Antibody Fv variants against a bacterial aspartate dehydrogenase

Target, bacterial aspartate dehydrogenase (possibly a single domain of it): MTTTKLFKKKIPEQTYDKASQKPVIKASICNGEQIAGFKDLHTGKIEEVMLIKGPADLERFKKMYGIEDEIGKEY

Starting Fv: VH: QVQLVQSGAEVKKPGASVKVSCKAFGYTSNVYYIHWVRQAPGQGLEWVGWIFFWFGQPRYAQKFQGRVTMTRDTSISTAYMELSRLRSDDTAVYYCARTPLPTNPKHISWGQGTMVTVSS VL: DIQMTQSPSSVSASVGDRVTIACQASQYISDNLNWYQQRPGKAPQLLIYKISNLGSGVPSRFSGSGSGTDFTLTINSLQPEDFATYYCQQNSFDSSTFGGGTKLEIK

Predicted complex (target, then binder):
């Protein structure tokens, strides 16, 4: 009997440097788009990662980077 | 070592479509962006768009909006760019490039390029 | 879309020379400005990312500077392998634009 093993693709895991970066949502008041990314704590510059169109996208971003806390918005 | 291998050269007639593939080797995740950049003979570089490989979310340059479609197949680590209603000025080498982040090219890797020739 | 105006379109120089290539954006682009080198028949290679950061393995004779809309690539003490075409690029989440290129030729 050949065992068929279903390989379920798990949500990719990535890391970020928690000592120098924090996750943020970059929001635009004018067009309502949100971009999840990481803010450099020394420079204030935001490294953009992915578009957030709704709660499901935010949960995917959190799962990808192991983020358990709420993510602050910046305008 | 990360590598991107593109499909072979294509010769097309005006009005046809072309679909170029870009297969990634040596990656451990699907969290990256595939950019498409073209270069007509003797001309400069022109950005066509990108696709976020994991979710399949594309962005297209305004010039190509309505004629280009970018897709991917995560099961074979392959991205695709399809350009429709070809015309002679679409003759170019089409490159794919991979970046882990959308706006930071620090770890960019390039495919070898695919020559697409559009002639009657 | 943001337009990138690159100058000069070509330059002739000798080994050992210092060369400066300019790139001007049609509007403010923050630090999303990169530089690429391309040899004939090859894919582009990253030289400088986010204005002034050297790409991996890029010699220190290359440097980038600028802010806002005006940016510069400088090559100190040209080497024979530096004769190539150079492109600036702005990139944002929604779009990317390359300059028209600068062909650096041996005098």
């Amino acid at each position: 009997m050949t065992t068929t093993k279903l390989f379920k693709k798990k949500i990719p895991e990535q890391t970020y440097d928690k000592a120098s970066q924090k996750p943020v949502i970059k929001a635009s008041i004018c067009n309502g788009e949100q971009i999840a990314g990481f803010k450099d704590l020394h420079t204030g510059k935001i490294e953009e990662v992915m578009l957030i169109k709704g709660p499901a996208d935010l949960e995917r971003f959190k799962k990808m980077y192991g983020i358990e806390d709420e993510i602050g918005k910046e305008y | 070592q990360v590598q991107l291998v593109q499909s072979g050269a294509e010769v097309k007639k005006p009005g046809a479509s072309v679909k170029v593939s870009c297969k990634a080797f040596g990656y451990t995740s699907n969290v990256y962006y595939i950019h498409w950049v073209r270069q007509a003979p003797g001309q400069g570089l022109e950005w066509v768009g990108w696709i976020f490989f994991w979710f399949g979310q594309p962005r297209y340059a305004q010039k190509f909006q309505g004629r280009v479609t970018m897709t991917r197949d995560t099961s074979i680590s392959t991205a695709y760019m399809e350009l429709s209603r070809l015309r002679s000025d679409d003759t170019a080498v089409y490159y794919c490039a991979r970046t882990p982040l959308p706006t930071n090219p620090k770890h960019i890797s390039w495919g070898q390029g695919t020559m697409v020739t559009v002639s009657s | 879309d943001i337009q990138m105006t690159q100058s000069p379109s070509s330059v002739s120089a000798s080994v050992g020379d210092r060369v400066t290539i300019a790139c001007q954006a049609s509007q403010y682009i923050s630090d999303n400005l990169n530089w690429y080198q391309q040899r004939p028949g090859k894919a582009p290679q990253l030289l400088i990312y986010k204005i002034s950061n050297l790409g991996s393995g890029v010699p220190s004779r290359f440097s980038g500077s600028g802010s806002g809309t005006d940016f510069t690539l400088t090559i100190n003490s040209l080497q024979p392998e530096d004769f190539a075409t150079y492109y600036c690029q702005q990139n944002s989440f929604d779009s990317s634009t390359f300059g028209g290129g600068t062909k650096l030729e041996i005098k």

The site centered on a target strand that included Glu47, Glu48, Val49, Met50 and Leu51. Glu33 and Ile35 contributed from another strand, Arg60 and Met64 from a helix, and Gln14 from a loop. In the starting Fv, CDR-H3 lay along target Glu47 to Val49, CDR-H1 and CDR-H2 reached Met64, and light-chain Phe93 covered Ile35, Glu48, Met50 and Leu51. Residues were numbered sequentially along each chain, not by an antibody scheme. All structures, and the effect of every change on binding, were computed rather than measured. Each candidate was built from and compared with the incumbent, the best design up to that point.

The first candidate combined heavy-chain V31H and W54Y, and its predicted affinity was lower than that of the start. Val31 in CDR-H1 had rested against target Gln14 and Met64, and Trp54 in CDR-H2 against target Lys9, Pro12 and Met64. The variant could not be placed reliably on the target, so its contacts offered no explanation. The start remained the incumbent.

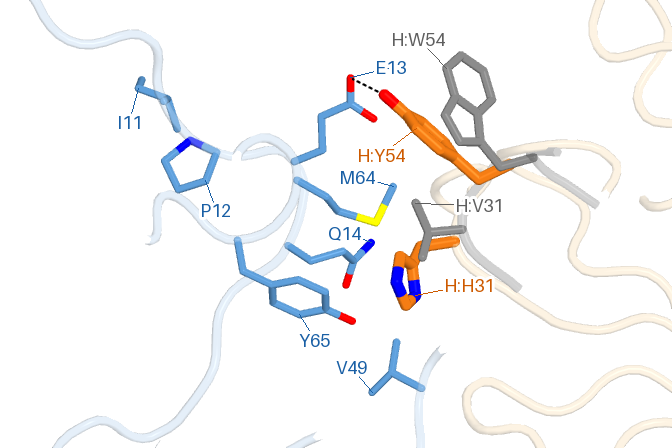
Heavy-chain V31H and W54Y near target Pro12, Gln14 and Met64, with old side chains in gray, new ones in orange and target residues in blue. Throughout, dashed lines are the polar contacts of just the one model drawn; the text follows the consensus of the predictions, so the two can differ.

Heavy-chain W54I came with light-chain D31Q, and predicted affinity rose sharply. Ile54 gave up the tryptophan's contacts and formed no stable ones of its own. In CDR-L1, where Asp31 had only grazed target Lys45, Gln31 lay against it and hydrogen-bonded to the backbone of target Ile46. Light-chain Lys50 gained a salt bridge with target Glu47, heavy-chain Val31 reached target Glu13, and heavy-chain Ser29 lost its hydrogen bond to target Gln14. A longer, neutral amide may have suited this acidic strand better than a carboxylate, although neither change was tested alone. Both were carried forward in the new incumbent.

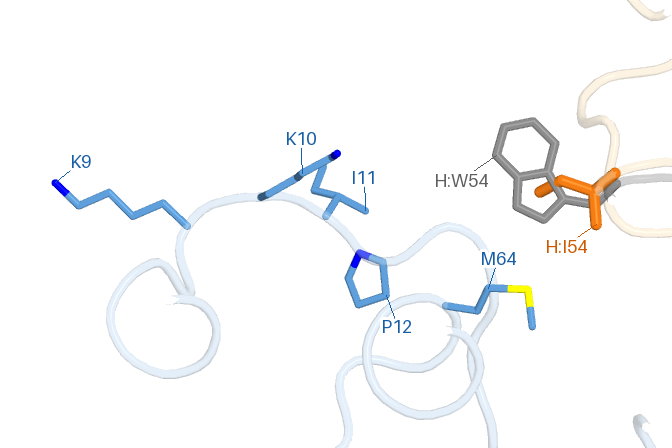
Heavy-chain W54I with target Lys9, Pro12 and Met64.

With heavy-chain S29V and Q57H, predicted affinity fell. Ser29 had brushed target Glu13 and Gln14, and valine brushed only Gln14. Histidine at 57, like glutamine, made only glancing contact with target Asp57 and Arg60. Such small differences did not explain the loss, and neither change was kept.

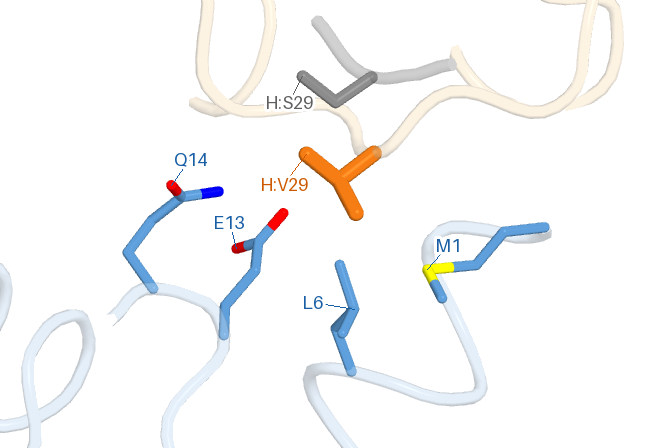
Heavy-chain S29V near target Glu13 and Gln14.

Heavy-chain R59K was expected to reduce affinity. Arg59 in CDR-H2 had formed a salt bridge with target Glu33, whereas lysine found no lasting partner. Heavy-chain Ser29 regained its bond to target Gln14, but heavy-chain Val31 lost its packing with target Glu13, as did light-chain Gln31 with target Lys45. Positive charge alone seemed insufficient, perhaps because the bridge needed the reach and broad guanidinium group of arginine. Arg59 stayed.

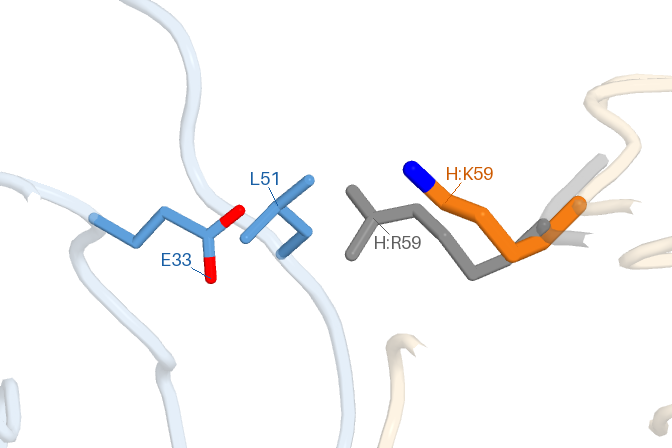
Heavy-chain R59K with target Glu33 and Leu51.

A candidate carrying heavy-chain V31Y and Y33L had much lower predicted affinity and was dropped. Val31 had fitted against target Glu13, Gln14 and Met64, while Tyr33 had hydrogen-bonded to the backbone of target Val49. No dependable model of the new complex emerged. A leucine side chain cannot make that bond, which was a plausible cost, but the added bulk at 31 could also have contributed.

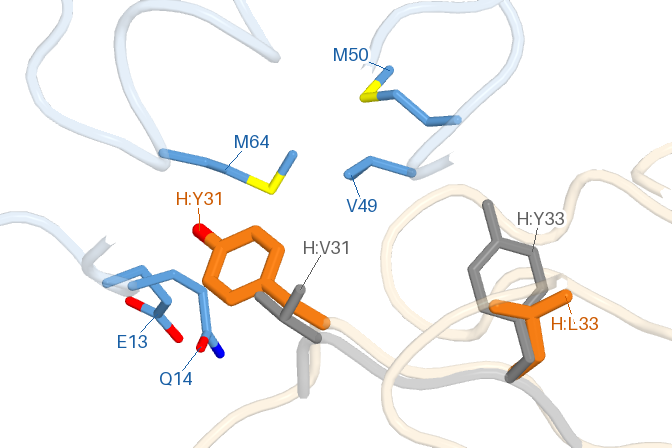
Heavy-chain V31Y and Y33L, laid onto the earlier design's pose, with target Gln14, Val49 and Met64.

Light-chain Q31M and F93A together made predicted affinity fall steeply. The binding geometry became uncertain, leaving only the old contacts to reason from. Alanine lacked the CDR-L3 ring that had spanned target Ile35, Glu48, Met50 and Leu51, and methionine lacked the amide that had bonded to the target Ile46 backbone. Either loss could have mattered, and the incumbent stood.

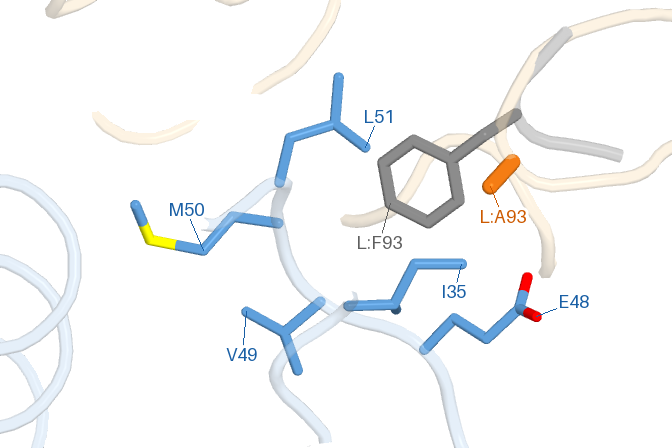
Light-chain F93A, overlaid on the earlier design's pose, with target Ile35, Glu48, Met50 and Leu51.

For heavy-chain Q57E with P102V, predicted affinity was far lower. Pro102 in CDR-H3 had sat against target Glu48 and Val49, and Gln57 at the fringe of target Asp57 and Arg60. The variant had no trustworthy placement. Removing proline may have loosened the loop, and glutamate may have been unwelcome near target Asp57, but the pair could not separate these ideas. Both changes were discarded.

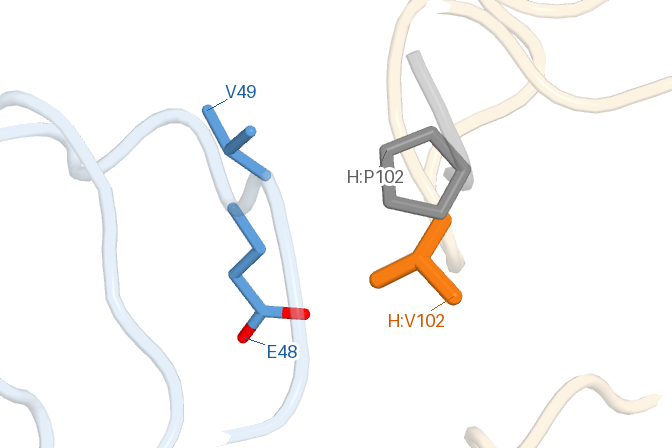
Heavy-chain P102V beside target Glu48 and Val49.

Heavy-chain S29Y and V31Y lowered predicted affinity. Tyr29 held no stable contact where serine had lightly touched target Glu13 and Gln14. Tyr31 still met target Gln14 and Met64, but not Glu13 as valine had. The larger rings thus found no new partners for CDR-H1, and the incumbent was retained.

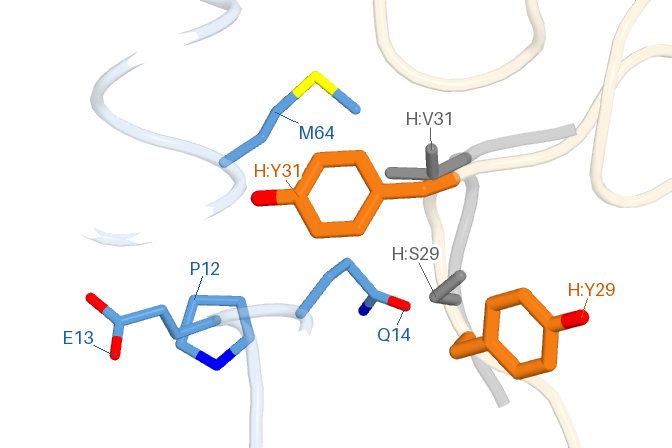
Heavy-chain S29Y and V31Y with target Glu13, Gln14 and Met64.

Heavy-chain S29F, made alone, was also expected to reduce affinity. Phenylalanine only skimmed target Gln14, and nearby heavy-chain Val31 lost its packing against target Glu13 and Gln14. A bulky residue at this edge may have shifted the loop without offering anything in return. Ser29 was kept.

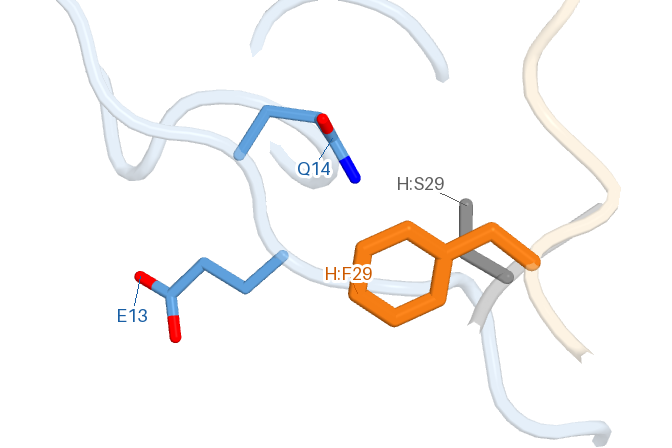
Heavy-chain S29F near target Glu13 and Gln14.

When heavy-chain V31T was paired with light-chain Q31R, predicted affinity fell a long way. Threonine preserved valine's contacts and added a hydrogen bond to target Gln14. Arginine still lay against target Lys45 but lost the bond to the Ile46 backbone. That loss, or a positive charge beside the lysine, may have been costly, though a more polar residue against target Met64 could have been too. The pair was not carried forward.

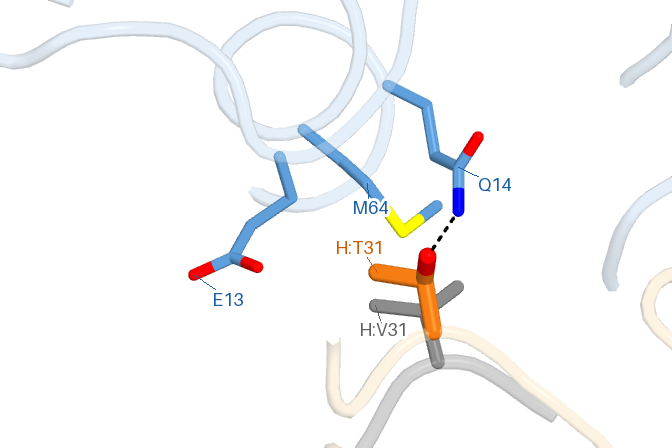
Heavy-chain V31T with target Glu13, Gln14 and Met64.

Heavy-chain V31N by itself gave a much lower predicted affinity. Valine had touched target Glu13, Gln14 and Met64, and the asparagine variant could not be positioned with confidence. This single change suggested that a compact, nonpolar side chain suited the surface by the methionine better than an amide of similar size. Val31 remained.

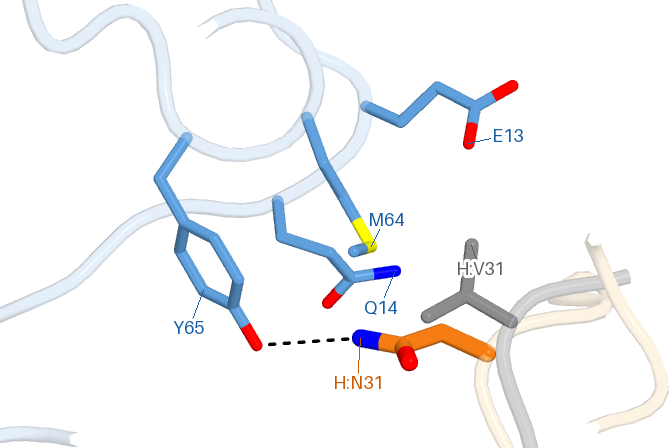
Heavy-chain V31N with target Gln14, Met64 and Tyr65.

Heavy-chain Y33H plus light-chain F93H was expected to reduce affinity greatly. The modelled complex was too uncertain to show new contacts. Histidine, shorter than tyrosine, might not have reached the target Val49 backbone, and it was a more polar partner than phenylalanine for target Ile35, Met50 and Leu51. Keeping a ring at both positions was evidently not enough, and the incumbent held.

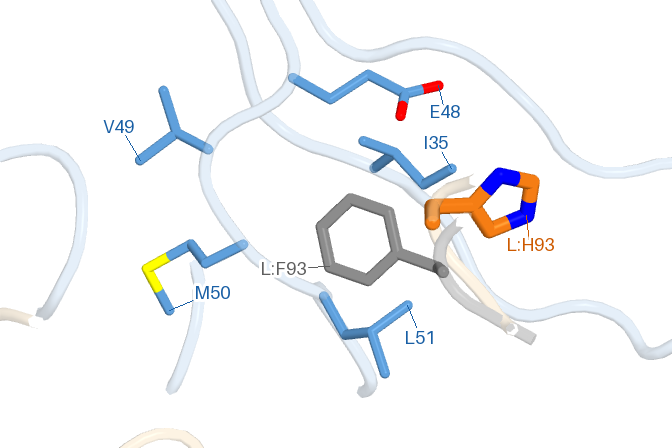
Light-chain F93H, placed on the earlier design's pose, with target Ile35, Met50 and Leu51.

With heavy-chain P58T, predicted affinity was higher. Neither proline nor threonine at this CDR-H2 position made lasting contact with the target. Its neighbor, heavy-chain Gln57, however, gained hydrogen bonds to target Asp57 and the backbone of target Leu51, while light-chain Gln31 lost its packing against target Lys45. Releasing proline's backbone constraint may have let the glutamine turn toward its partners. This candidate became the incumbent.

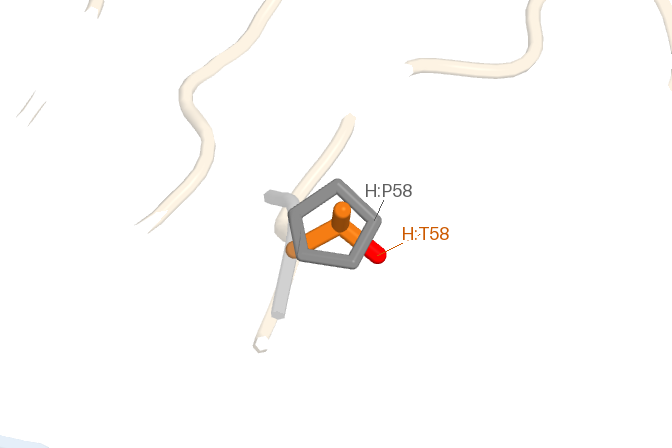
Heavy-chain P58T, with no target residue close enough to be drawn.

Heavy-chain F55Q sent predicted affinity far below that of the incumbent. Phe55 had lain across target Met50, Arg60 and Met64, joining strand to helix, whereas glutamine hydrogen-bonded to target Asp57. Heavy-chain Gln57 lost its hydrogen bonds, and heavy-chain Val31 lost its packing with target Gln14. Heavy-chain Ile54, Gln57 and Leu101 picked up target Arg60, Leu51 and Val49, respectively, but these contacts apparently could not replace a ring against the methionines. The change was rejected.

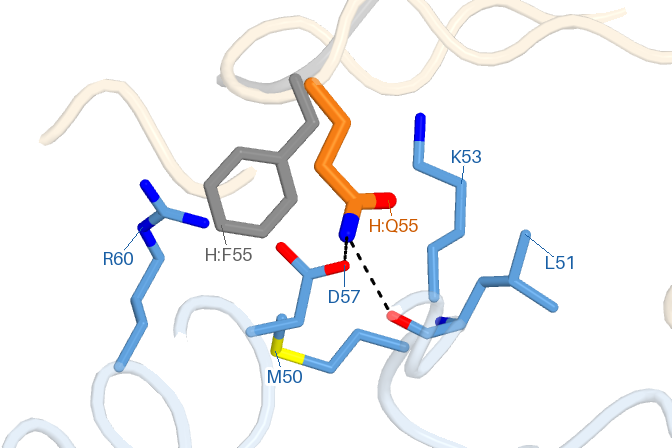
Heavy-chain F55Q, with the old binder laid onto the new pose, near target Met50, Asp57 and Arg60.

For heavy-chain V31A and F52L, predicted affinity was lower. Alanine kept contact with target Gln14 and Met64 and bonded to Gln14 through its backbone, and leucine still touched target Met50, as phenylalanine had. Target Glu13 also gained hydrogen bonds from heavy-chain Ser29 and the Asn30 backbone, and packing from heavy-chain Ile54. The contacts did not account for the decline, and the incumbent was unchanged.

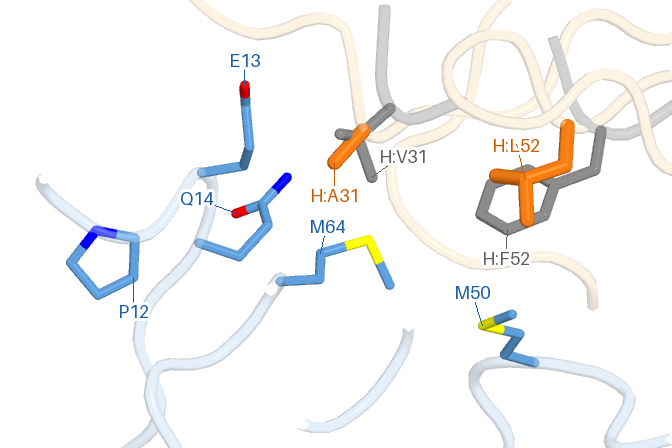
Heavy-chain V31A and F52L with target Glu13, Gln14, Met50 and Met64.

Heavy-chain F52V caused a large fall in predicted affinity. The CDR-H2 ring had rested on target Met50, and with valine no reliable binding arrangement was found. The short, branched side chain may have failed to reach the methionine, which both phenylalanine and leucine had touched. Phe52 stayed.

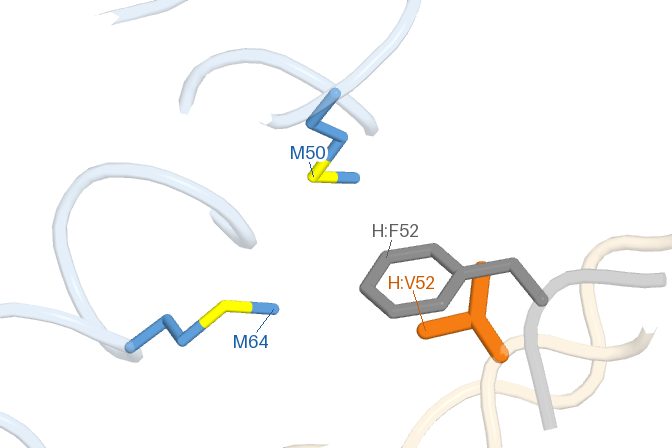
Heavy-chain F52V with target Met50 and Met64.

Heavy-chain P102T was expected to reduce affinity severely and was not adopted. Proline had pressed against target Glu48 and Val49, while the position of the variant on the target was unresolved. Consistent with the earlier candidate containing P102V, the proline ring may have provided both a packing surface and the shape of CDR-H3.

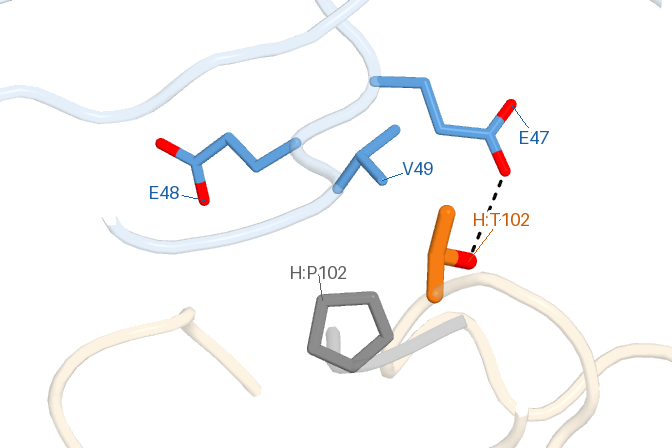
Heavy-chain P102T with target Glu47, Glu48 and Val49.

The best design overall carried heavy-chain W54I and P58T and light-chain D31Q. Its predicted affinity was far higher than that of the start, and its interface was modelled with confidence.

Final Fv: VH: QVQLVQSGAEVKKPGASVKVSCKAFGYTSNVYYIHWVRQAPGQGLEWVGWIFFIFGQTRYAQKFQGRVTMTRDTSISTAYMELSRLRSDDTAVYYCARTPLPTNPKHISWGQGTMVTVSS VL: DIQMTQSPSSVSASVGDRVTIACQASQYISQNLNWYQQRPGKAPQLLIYKISNLGSGVPSRFSGSGSGTDFTLTINSLQPEDFATYYCQQNSFDSSTFGGGTKLEIK

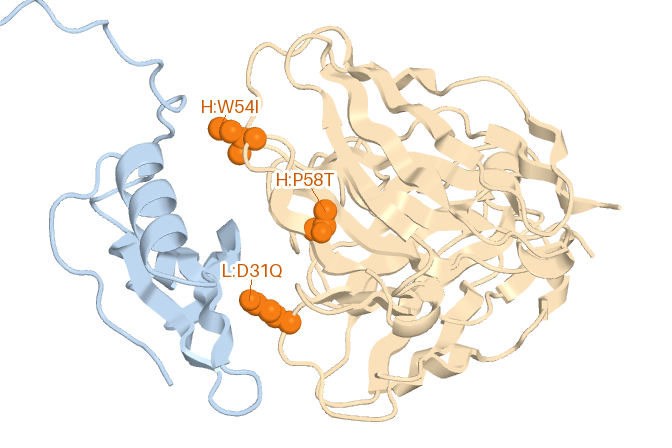
The whole final complex, with the target in pale blue, the binder in pale orange and the side chains that differ from the start as orange spheres.

Taken together, the predictions favored aromatic cover over target Met50 and its nonpolar neighbors. Single changes supported phenylalanine at heavy-chain 52 and 55, along with compact, nonpolar heavy-chain Val31 against target Met64 and rigid heavy-chain Pro102 against the strand. Light-chain Phe93 and heavy-chain Tyr33 also appeared worth keeping, although they were changed only in pairs.

Around that core, the favored design placed polar side chains long enough to reach their partners. Heavy-chain Arg59 bridged to target Glu33, and light-chain Lys50 to Glu47. Heavy-chain Thr103 and Asn104 bonded to target Glu48 and Glu47, respectively. Light-chain Gln31 and heavy-chain Tyr33 and Gln57 engaged the target backbone at Ile46, Val49 and Leu51, with Gln57 apparently helped by threonine in place of proline beside it. Heavy-chain 54 did not need a large ring, at least alongside light-chain Gln31.

On the heavy chain, the predictions argued against a bulky ring at 29, an amide at 31 or 55, valine at 52, lysine at 59 and loss of the proline at 102. They favored adding hydrogen bonds along the target strand while leaving the nonpolar core intact.